Client: This site on the Vagococcus RNA polymerase sigma subunit mixes greasy and aromatic side chains with charged ones. How does a 69-residue minibinder cover the former while satisfying the latter?

The target is: MKKGDRLDDLLLELGQRAYTLLLSRGAKHHEAEDVIQESYYKLMTFLPELKTEQIKPWFYRVVLNQYIDEKRKQTKSVYVSSNFFDQIKEDESSHGGYRQVDHLDQIESEFEKIKPEYQEILTLKYYYDLSYDDIADILSIKPNSVKQKLARARQSILKERKDSNGS

The starting binder is: SEEELERIREEVLEAARAVEEAYKDLRRAERRGDGEGVEEAEKAFERAVKNFYRRMRELIFFAVPEEDQ

This is the structural model for those sequences.
């Protein structure tokens, strides 16, 4: 009856890797466990709406943001850069949204053509702004392997970006 | 362009905030036991997550540097 709970295995792996990441960034054992447990509850609540390839980037973002929030309550800095979000000024949205939908649909389609492992490492590097060492820890590979995989991932997405503009 | 990338970053931030707000609304509805409120909050959360993911992919798509030769 029970069949490969591949999702359960994925969630356990993600939690273990995020735990190691938080410890490497100075979290105490208890802090890392609390952040991971809260992030796991959030993921389980939202899981029906996430595709498999969305789970990893979403989870790491939740984990890191939760840890940043906990450290801000303690008035301590965290290693994860928050200046990306601090630089963005909020706009009142009011435009007709139809052109944004078409543009995003195209980008989403082209991004999905990229191998899933490339999607993952691009997300870790360019959305989460993680260092090569952090990415290596998360992916359980050497930092030099991160550089090589990231270079290939960049070439893959640049090819899609160029083809999109050429059309 | 730098201006386009900054606009995309702003939209990612707005989308992330929308996800957090929708999540809080969903948890609040669940604690109340309001079946119609939970269904509505779930749909709003779904839309926020889809929009956030699409904005995040757009950011990644344009943030990759072009010269690496």
């Amino acid at each position: 009856m029970k069949k490969g709970d591949r999702l359960d295995d994925l969630l356990l792996e993600l939690g273990q890797r995020a735990y190691t990441l938080l410890l490497s960034r100075g979290a105490k054992h208890h802090e890392a466990e609390d952040v991971i447990q809260e992030s796991y509850y959030k993921l389980m609540t939202f899981l029906p709406e996430l595709k498999t390839e969305q789970i990893k980037p979403w989870f790491y973002r939740v984990v890191l943001n939760q840890y940043i929030d906990e450290k801000r309550k303690q008035t301590k800095s965290v290693y994860v850069s928050s200046n990306f979000f601090d630089q963005i000024k909020e706009d009142e949205s009011s435009h007709g949204g139809y052109r944004q939908v078409d543009h995003l649909d195209q980008i989403e389609s082209e991004f999905e053509k990229i191998k899933p492992e490339y999607q993952e490492i691009l997300t870790l590097k360019y959305y989460y702004d993680l260092s090569y060492d952090d990415i290596a820890d998360i992916l359980s590979i050497k930092p030099n392997s991160v550089k090589q995989k990231l270079a290939r991932a960049r070439q893959s997405i640049l090819k899609e970006r160029k083809d999109s503009n050429g059309s | 362009s730098e201006e386009e990338l900054e606009r995309i970053r702003e939209e990612v931030l707005e989308a992330a905030r929308a996800v957090e707000e929708a999540y809080k609304d969903l948890r609040r509805a669940e604690r109340r036991g309001d079946g119609e409120g939970v269904e509505e909050a779930e749909k709003a959360f779904e839309r926020a997550v889809k929009n956030f993911y699409r904005r995040m992919r757009e950011l990644i798509f344009f943030a990759v540097p072009e010269e690496d030769q």

Consultant: Initially its second helix lays Met56, Ile60 and Phe61 against a patch including target Ile107, Phe111 and Tyr127, with salt bridges nearby. Every structure and outcome here comes from computational prediction, not measurement.

Client: What do the binder mutations E10S, R54I and M56N do? Glu10 has no lasting contact, Arg54 pairs with target Asp105 and Glu108, and Met56 rests on target Thr123 and Tyr127.

Consultant: Predicted binding is weaker, so the start remains the running best. No reliable pose emerges; losing salt bridges and a greasy contact together may be responsible.

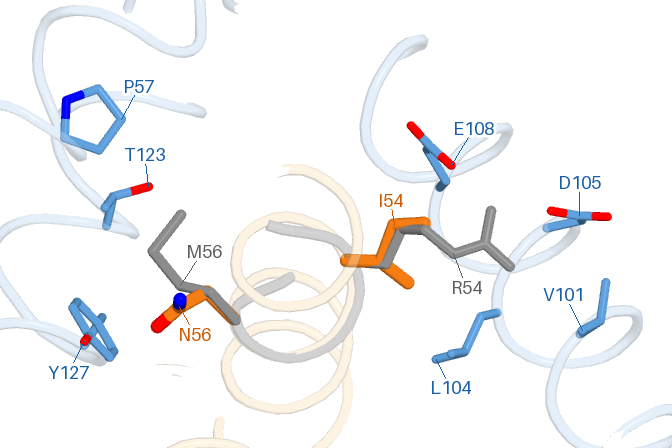
R54I and M56N on the earlier pose near target Asp105, Glu108 and Tyr127, with old side chains gray, new ones orange and target residues blue. Here and below, any dashes link polar atoms that lie close in one sampled model; a bond that most other predictions lack is treated as absent in the text.

Client: And F45W? Binder Phe45, in the second helix, makes no consistent contact.

Consultant: Predicted affinity rises, and this variant becomes the running best. Trp45 meets target Leu23, suggesting that the larger ring reaches hydrophobic surface that phenylalanine misses.

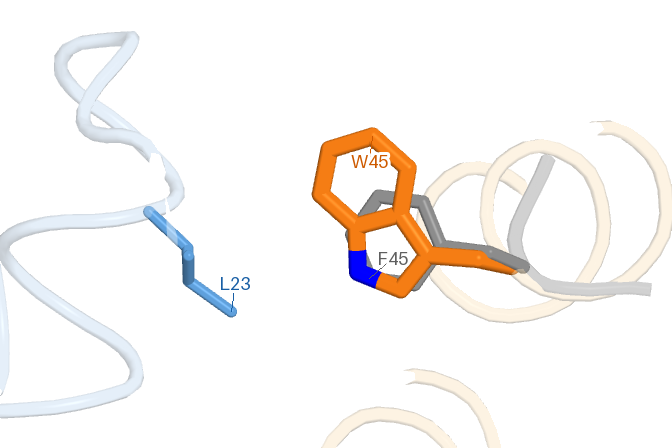
F45W beside target Leu23, with the old binder laid onto the new pose.

Client: What about Y23F, Y53R and A63E? Tyr23 touches target His29, Tyr53 hydrogen-bonds to target Ser24 and lies against Phe85, and Ala63 sits on target Tyr126.

Consultant: The set is predicted to be very harmful and is dropped. The pose is uncertain, but placing charges against aromatic surface could be costly.

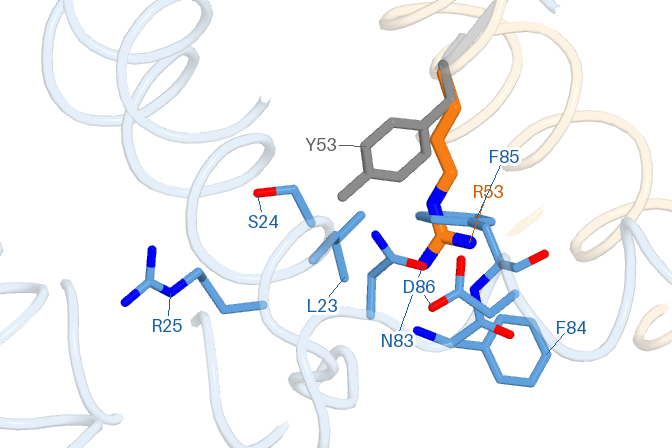
Y53R on the earlier pose, near target Ser24 and Phe85.

Client: Next come Y23V, R57D and F61Y. Tyr23 still touches target His29, Arg57 pairs with target Glu108 and Glu112 and contacts Phe111, and Phe61 nestles among target Ile107, Glu110, Ile157 and Arg161.

Consultant: Predicted affinity falls. With no dependable pose, I can only suspect that the target's glutamates repel Asp57.

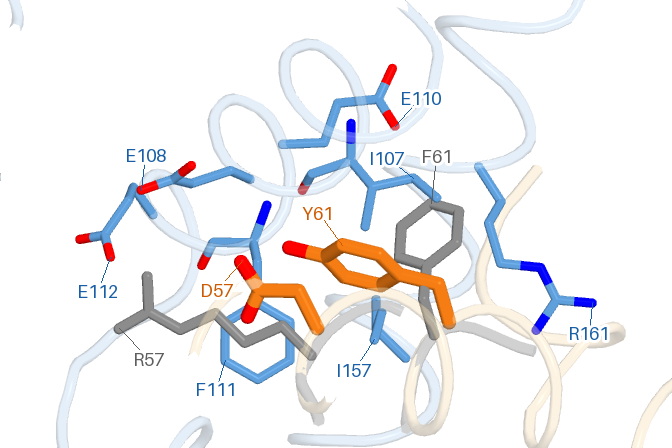
R57D and F61Y on the earlier pose, near target Glu108, Glu112 and Ile157.

Client: How about R47H, V49Y and R57Y? Of these binder residues, only Arg57 has steady partners, those same glutamates and Phe111.

Consultant: Predicted binding is weaker, leaving the running best unchanged. The binder cannot be placed with confidence, so the cause stays open.

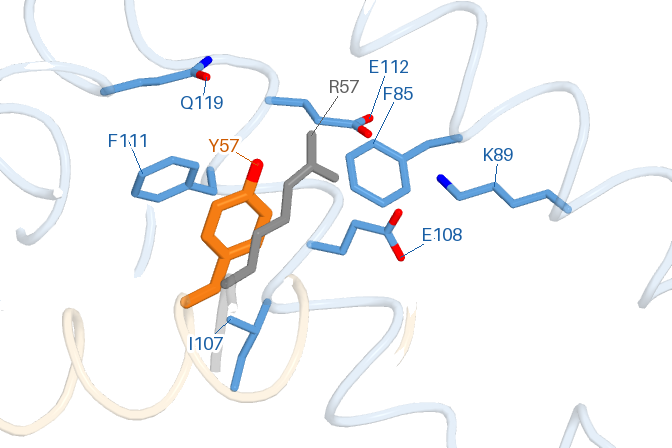
R57Y near target Glu108, Phe111 and Glu112.

Client: And E20Y, M56R and R57I? Glu20, in the first helix, has no regular partner, Met56 lies on target Thr123 and Tyr127, and Arg57 holds its salt bridges.

Consultant: Predicted binding is much stronger, and all three mutations join the running best. The pose shifts, with Tyr20 meeting target Tyr41 and Met44. Arg56 keeps methionine's contacts, pairs with target Glu49 and hydrogen-bonds to target Tyr128, while Ile57 lies against target Ile107, Glu108 and Phe111. Isoleucine plausibly suits that greasy patch, and arginine offers both a nonpolar stem and a polar tip, but no single mutation can take the credit.

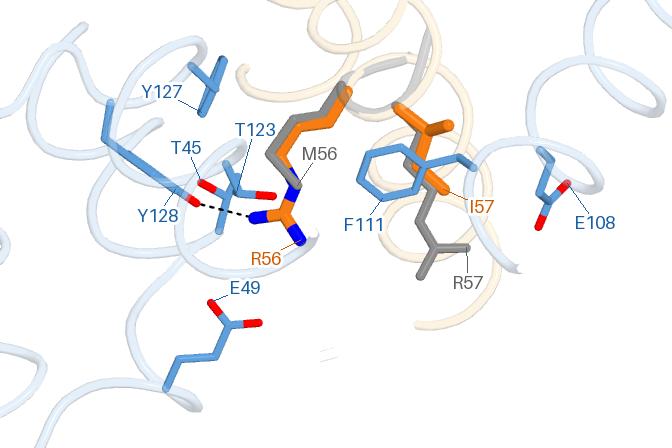
R57I and M56R near target Glu49, Phe111 and Tyr128, with the old binder laid onto the new pose.

Client: What does F52W do? Binder Phe52, in the second helix, touches target Thr45 and Tyr127.

Consultant: It is predicted to be harmful, so Phe52 stays. In a shifted pose, Trp52 contacts target Thr20, Phe85 and Tyr127, hydrogen-bonding to the last, but binder Arg56 loses its bond to target Tyr128. The bulkier ring may unsettle its neighbor.

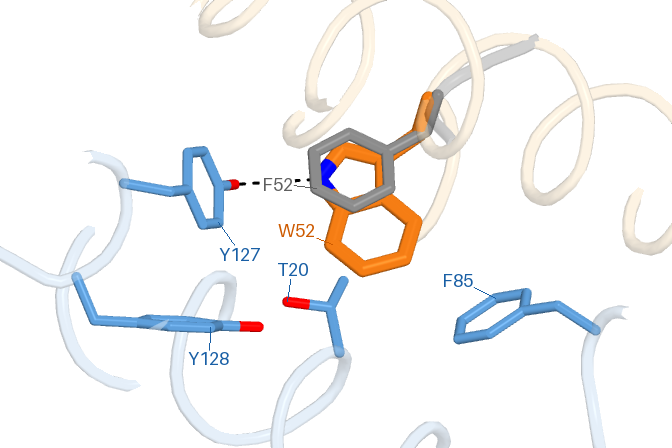
F52W near target Thr20, Phe85 and Tyr127, with the old binder laid onto the new pose.

Client: Then E14D, R17E and F61V? Glu14 has no stable contact, Arg17 grazes target Tyr41, and Phe61 sits against target Ile107, Ile157 and their neighbors.

Consultant: Predicted affinity falls, and none is kept. The binder moves, and Glu17 meets target Gln16. Val61 still reaches both isoleucines but loses target Glu110, Glu160 and a backbone hydrogen bond to Arg161. Valine may be too short, though its effect is not isolated.

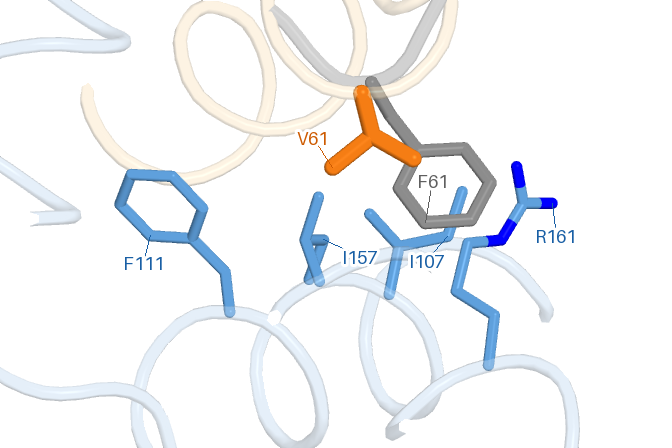
F61V near target Ile107, Ile157 and Arg161, with the old binder laid onto the new pose.

Client: What about Y23S? Binder Tyr23 now lies on target Leu7 and Met44 and hydrogen-bonds to Asp8.

Consultant: Predicted binding is stronger, making this the running best. Ser23 hydrogen-bonds to target Tyr19 and Glu33 in a shifted pose. Binder Leu13 gains target Glu13, and binder Arg27 reaches target His30 and pairs with Asp34. A small polar side chain probably lets the first helix settle against this surface.

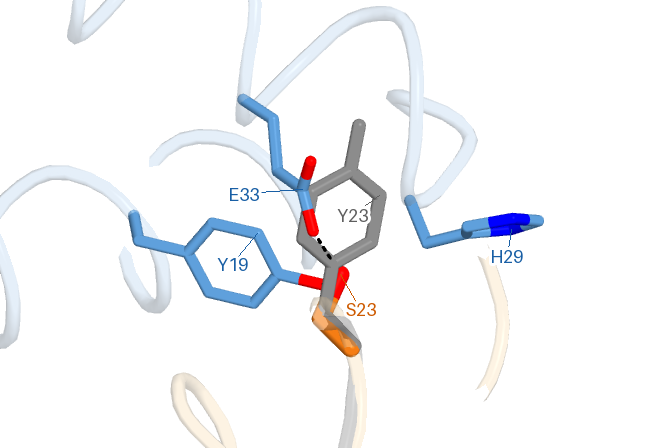
Y23S near target Tyr19, His29 and Glu33, with the old binder laid onto the new pose.

Client: And E66D? Glu66, in the binder's tail, forms a salt bridge with target Arg161.

Consultant: Predicted affinity is about the same, and Glu66 stays. Asp66 makes the same bridge, so side-chain length seems to matter little.

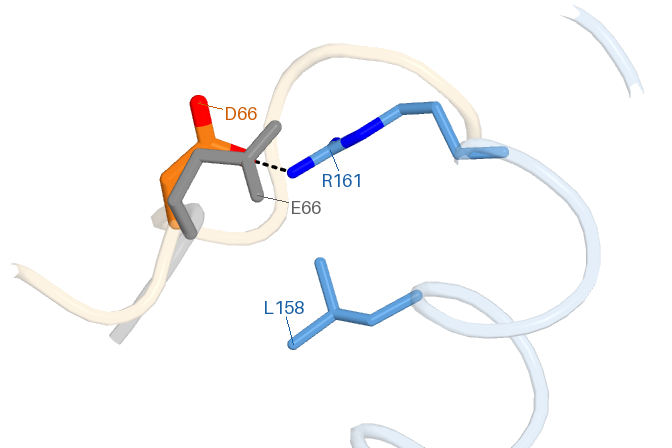
E66D near target Leu158 and Arg161.

Client: How does F52W fare in the current pose, where Phe52 rests on target Thr20 and Tyr127?

Consultant: Predicted binding is again weaker. Trp52 retains both contacts and hydrogen-bonds to Tyr127, but binder Arg56 loses its bonds to target Ser24 and Tyr128, and binder Glu46 approaches the like-charged target Asp91. The added bond apparently cannot repay the disturbance.

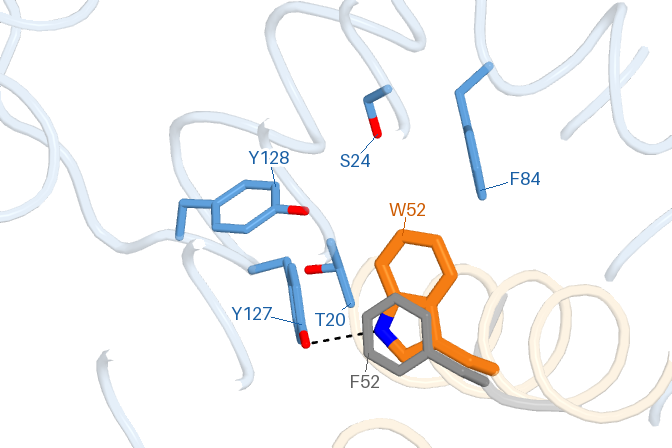
F52W near target Thr20, Ser24, Tyr127 and Tyr128.

Client: Suppose E30K, F52W and R56Y come together? Glu30 hydrogen-bonds to target His29, Phe52 sits as before, and Arg56 bonds to target Ser24 and Tyr128 while lying across Thr123 and Tyr127.

Consultant: Predicted affinity falls sharply. Lys30 only brushes His29, Trp52 again bonds to Tyr127, and Tyr56 trades arginine's hydrogen bonds for one to Thr123. Binder Arg27 also loses target His30 and Asp34, so the damage may be spread over both helices.

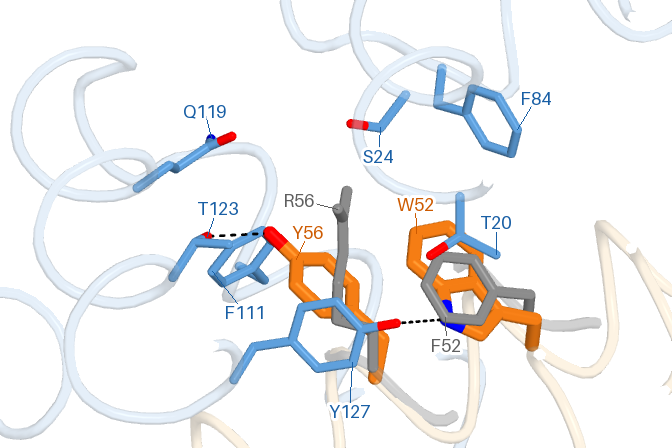
R56Y and F52W near target Ser24, Thr123 and Tyr127.

Client: What of R55P, E66R and E67S? Arg55 skims target Leu104, Glu66 pairs with target Arg161, and Glu67 has no fixed partner.

Consultant: Together they are predicted to be very harmful. Pro55 makes no lasting contact, Arg66 puts a positive charge beside Arg161, and Ser67 just grazes target Gln155 and Leu158. Both charge repulsion and a helix-disrupting proline are plausible causes.

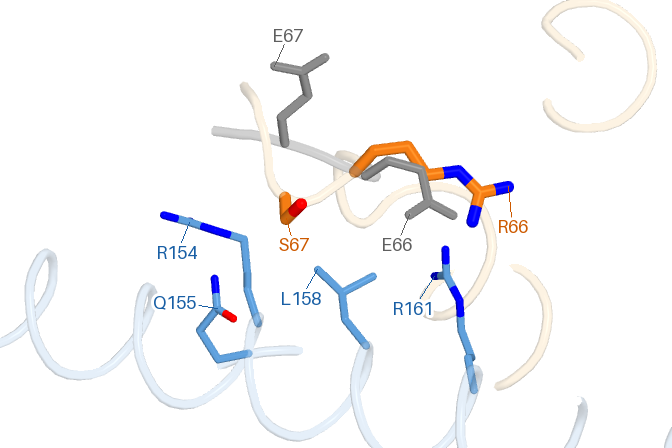
E66R and E67S near target Gln155, Leu158 and Arg161.

Client: And V12L, R27K and F52H? Val12 touches target Tyr127, Arg27 contacts target His30 and bridges to Glu33 and Asp34, and Phe52 covers target Thr20 and Tyr127.

Consultant: Predicted binding is much weaker. Leu12 keeps its contact, but Lys27 retains only the Glu33 bridge, and His52 hydrogen-bonds to Thr20 and Tyr127 while no longer packing against the latter. Lost aromatic packing and lysine's more limited pairing may both contribute.

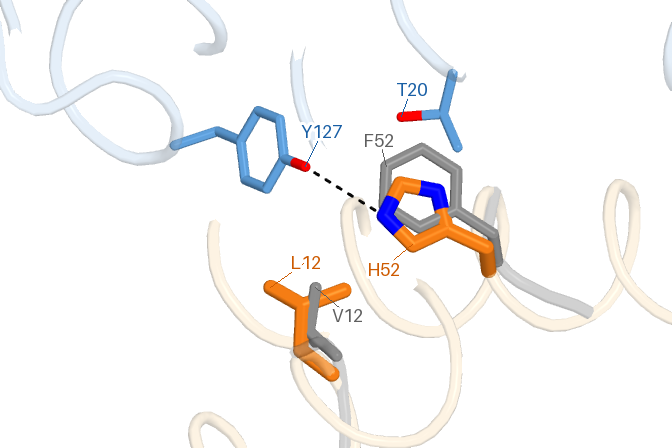
F52H and V12L near target Thr20 and Tyr127.

Client: What does R56Y do alone, replacing the arginine that bonds to target Ser24 and Tyr128?

Consultant: Predicted affinity falls, so Arg56 stays. Tyr56 lies against target Phe111, Thr123 and Tyr127 and bonds to Thr123, but both original hydrogen bonds vanish, as do salt bridges from binder Arg27 to target Asp34 and binder Arg54 to target Asp102. Arginine's flexible reach seems more valuable here than extra ring surface.

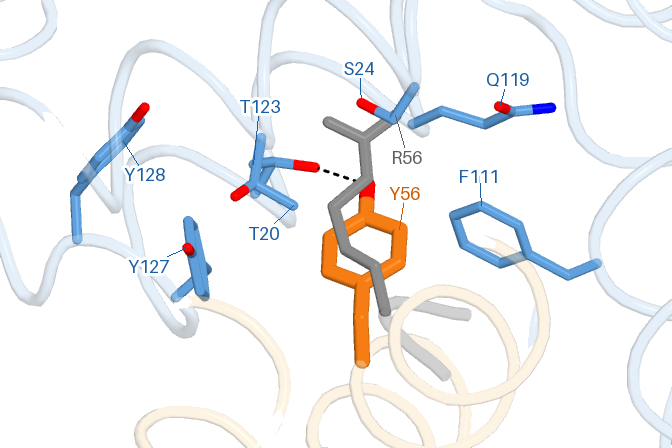
R56Y near target Ser24, Phe111, Thr123 and Tyr128.

Client: How about R54K? Binder Arg54 pairs with target Asp102, Asp105 and Glu108 and leans on Leu104.

Consultant: It is predicted to be harmless, though it is not adopted. Lys54 touches Leu104 and Glu108 and bridges only to Asp105, suggesting that either positive residue serves this acidic patch.

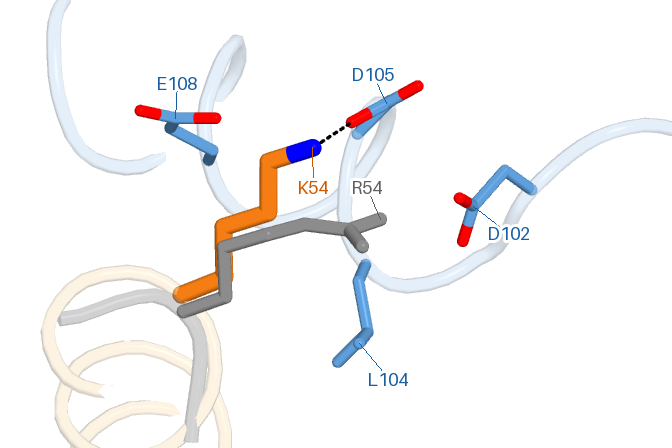
R54K near target Asp102, Leu104, Asp105 and Glu108.

Client: And D68R? Asp68, in the binder's tail, now has no persistent contact.

Consultant: Predicted binding is essentially unchanged, and the running best stands. Arg68 finds no partner either, probably explaining why charge reversal is tolerated.

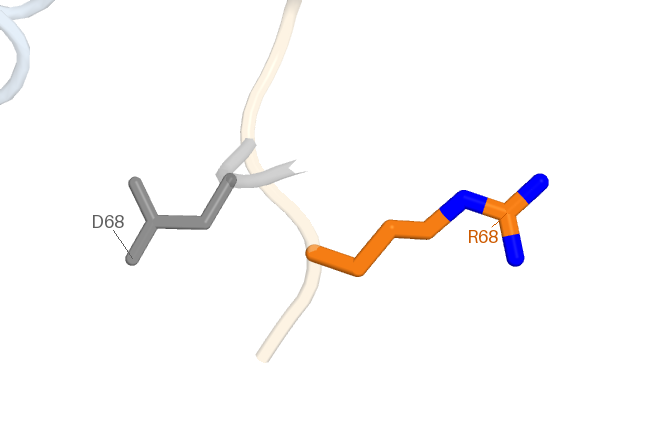
D68R, with the old binder laid onto the new pose and no target residue close enough to draw.

Client: What about D68K at that same unpaired aspartate?

Consultant: Predicted affinity holds roughly level, and Asp68 stays. Lys68 also remains unengaged, so this position appears to lie outside the interface.

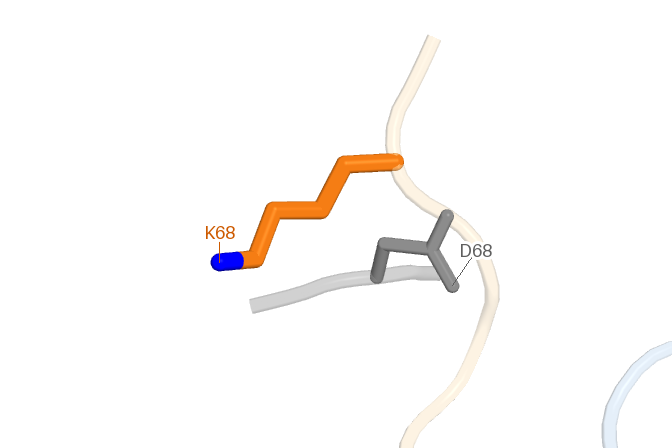
D68K, with the old binder laid onto the new pose and no target residue within drawing range.

Client: Which design is best overall?

Consultant: The one carrying E20Y, Y23S, F45W, M56R and R57I. Its predicted binding is much stronger than the start's, and its interface is modelled with confidence.

Its sequence is: SEEELERIREEVLEAARAVYEASKDLRRAERRGDGEGVEEAEKAWERAVKNFYRRRIELIFFAVPEEDQ

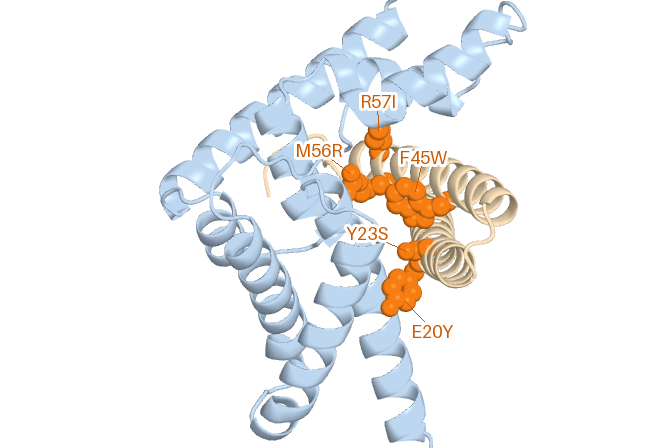
The final complex, with the target pale blue, the binder pale orange and the mutated side chains as orange spheres.

Client: So what does this target want from a binder?

Consultant: The predictions favor a hydrophobic center, with binder Ile57, Ile60, Phe61 and Val64 covering the surface around target Ile107, Phe111, Tyr126 and Ile157. That rests on contacts and combined mutations. Single mutations speak more directly for tryptophan at binder position 45, against target Leu23; small, polar serine at 23, bonding to target Tyr19 and Glu33; phenylalanine over tryptophan at 52, on target Tyr127; and arginine over tyrosine at 56, reaching target Ser24 and Tyr128.

Around the edge they favor complementary charges: binder Arg27 by target Glu33 and Asp34, arginine or lysine at 54 by target Asp105, and either acid at 66 by target Arg161. Binder position 68 tolerates either charge.

They disfavor gaining a local hydrogen bond at the expense of neighboring ones. Less certainly, since these mutations come in groups, they also argue against proline within the second helix, like charges facing each other, and replacing the binder's rings at 53 and 61 with a charged or a short side chain, respectively.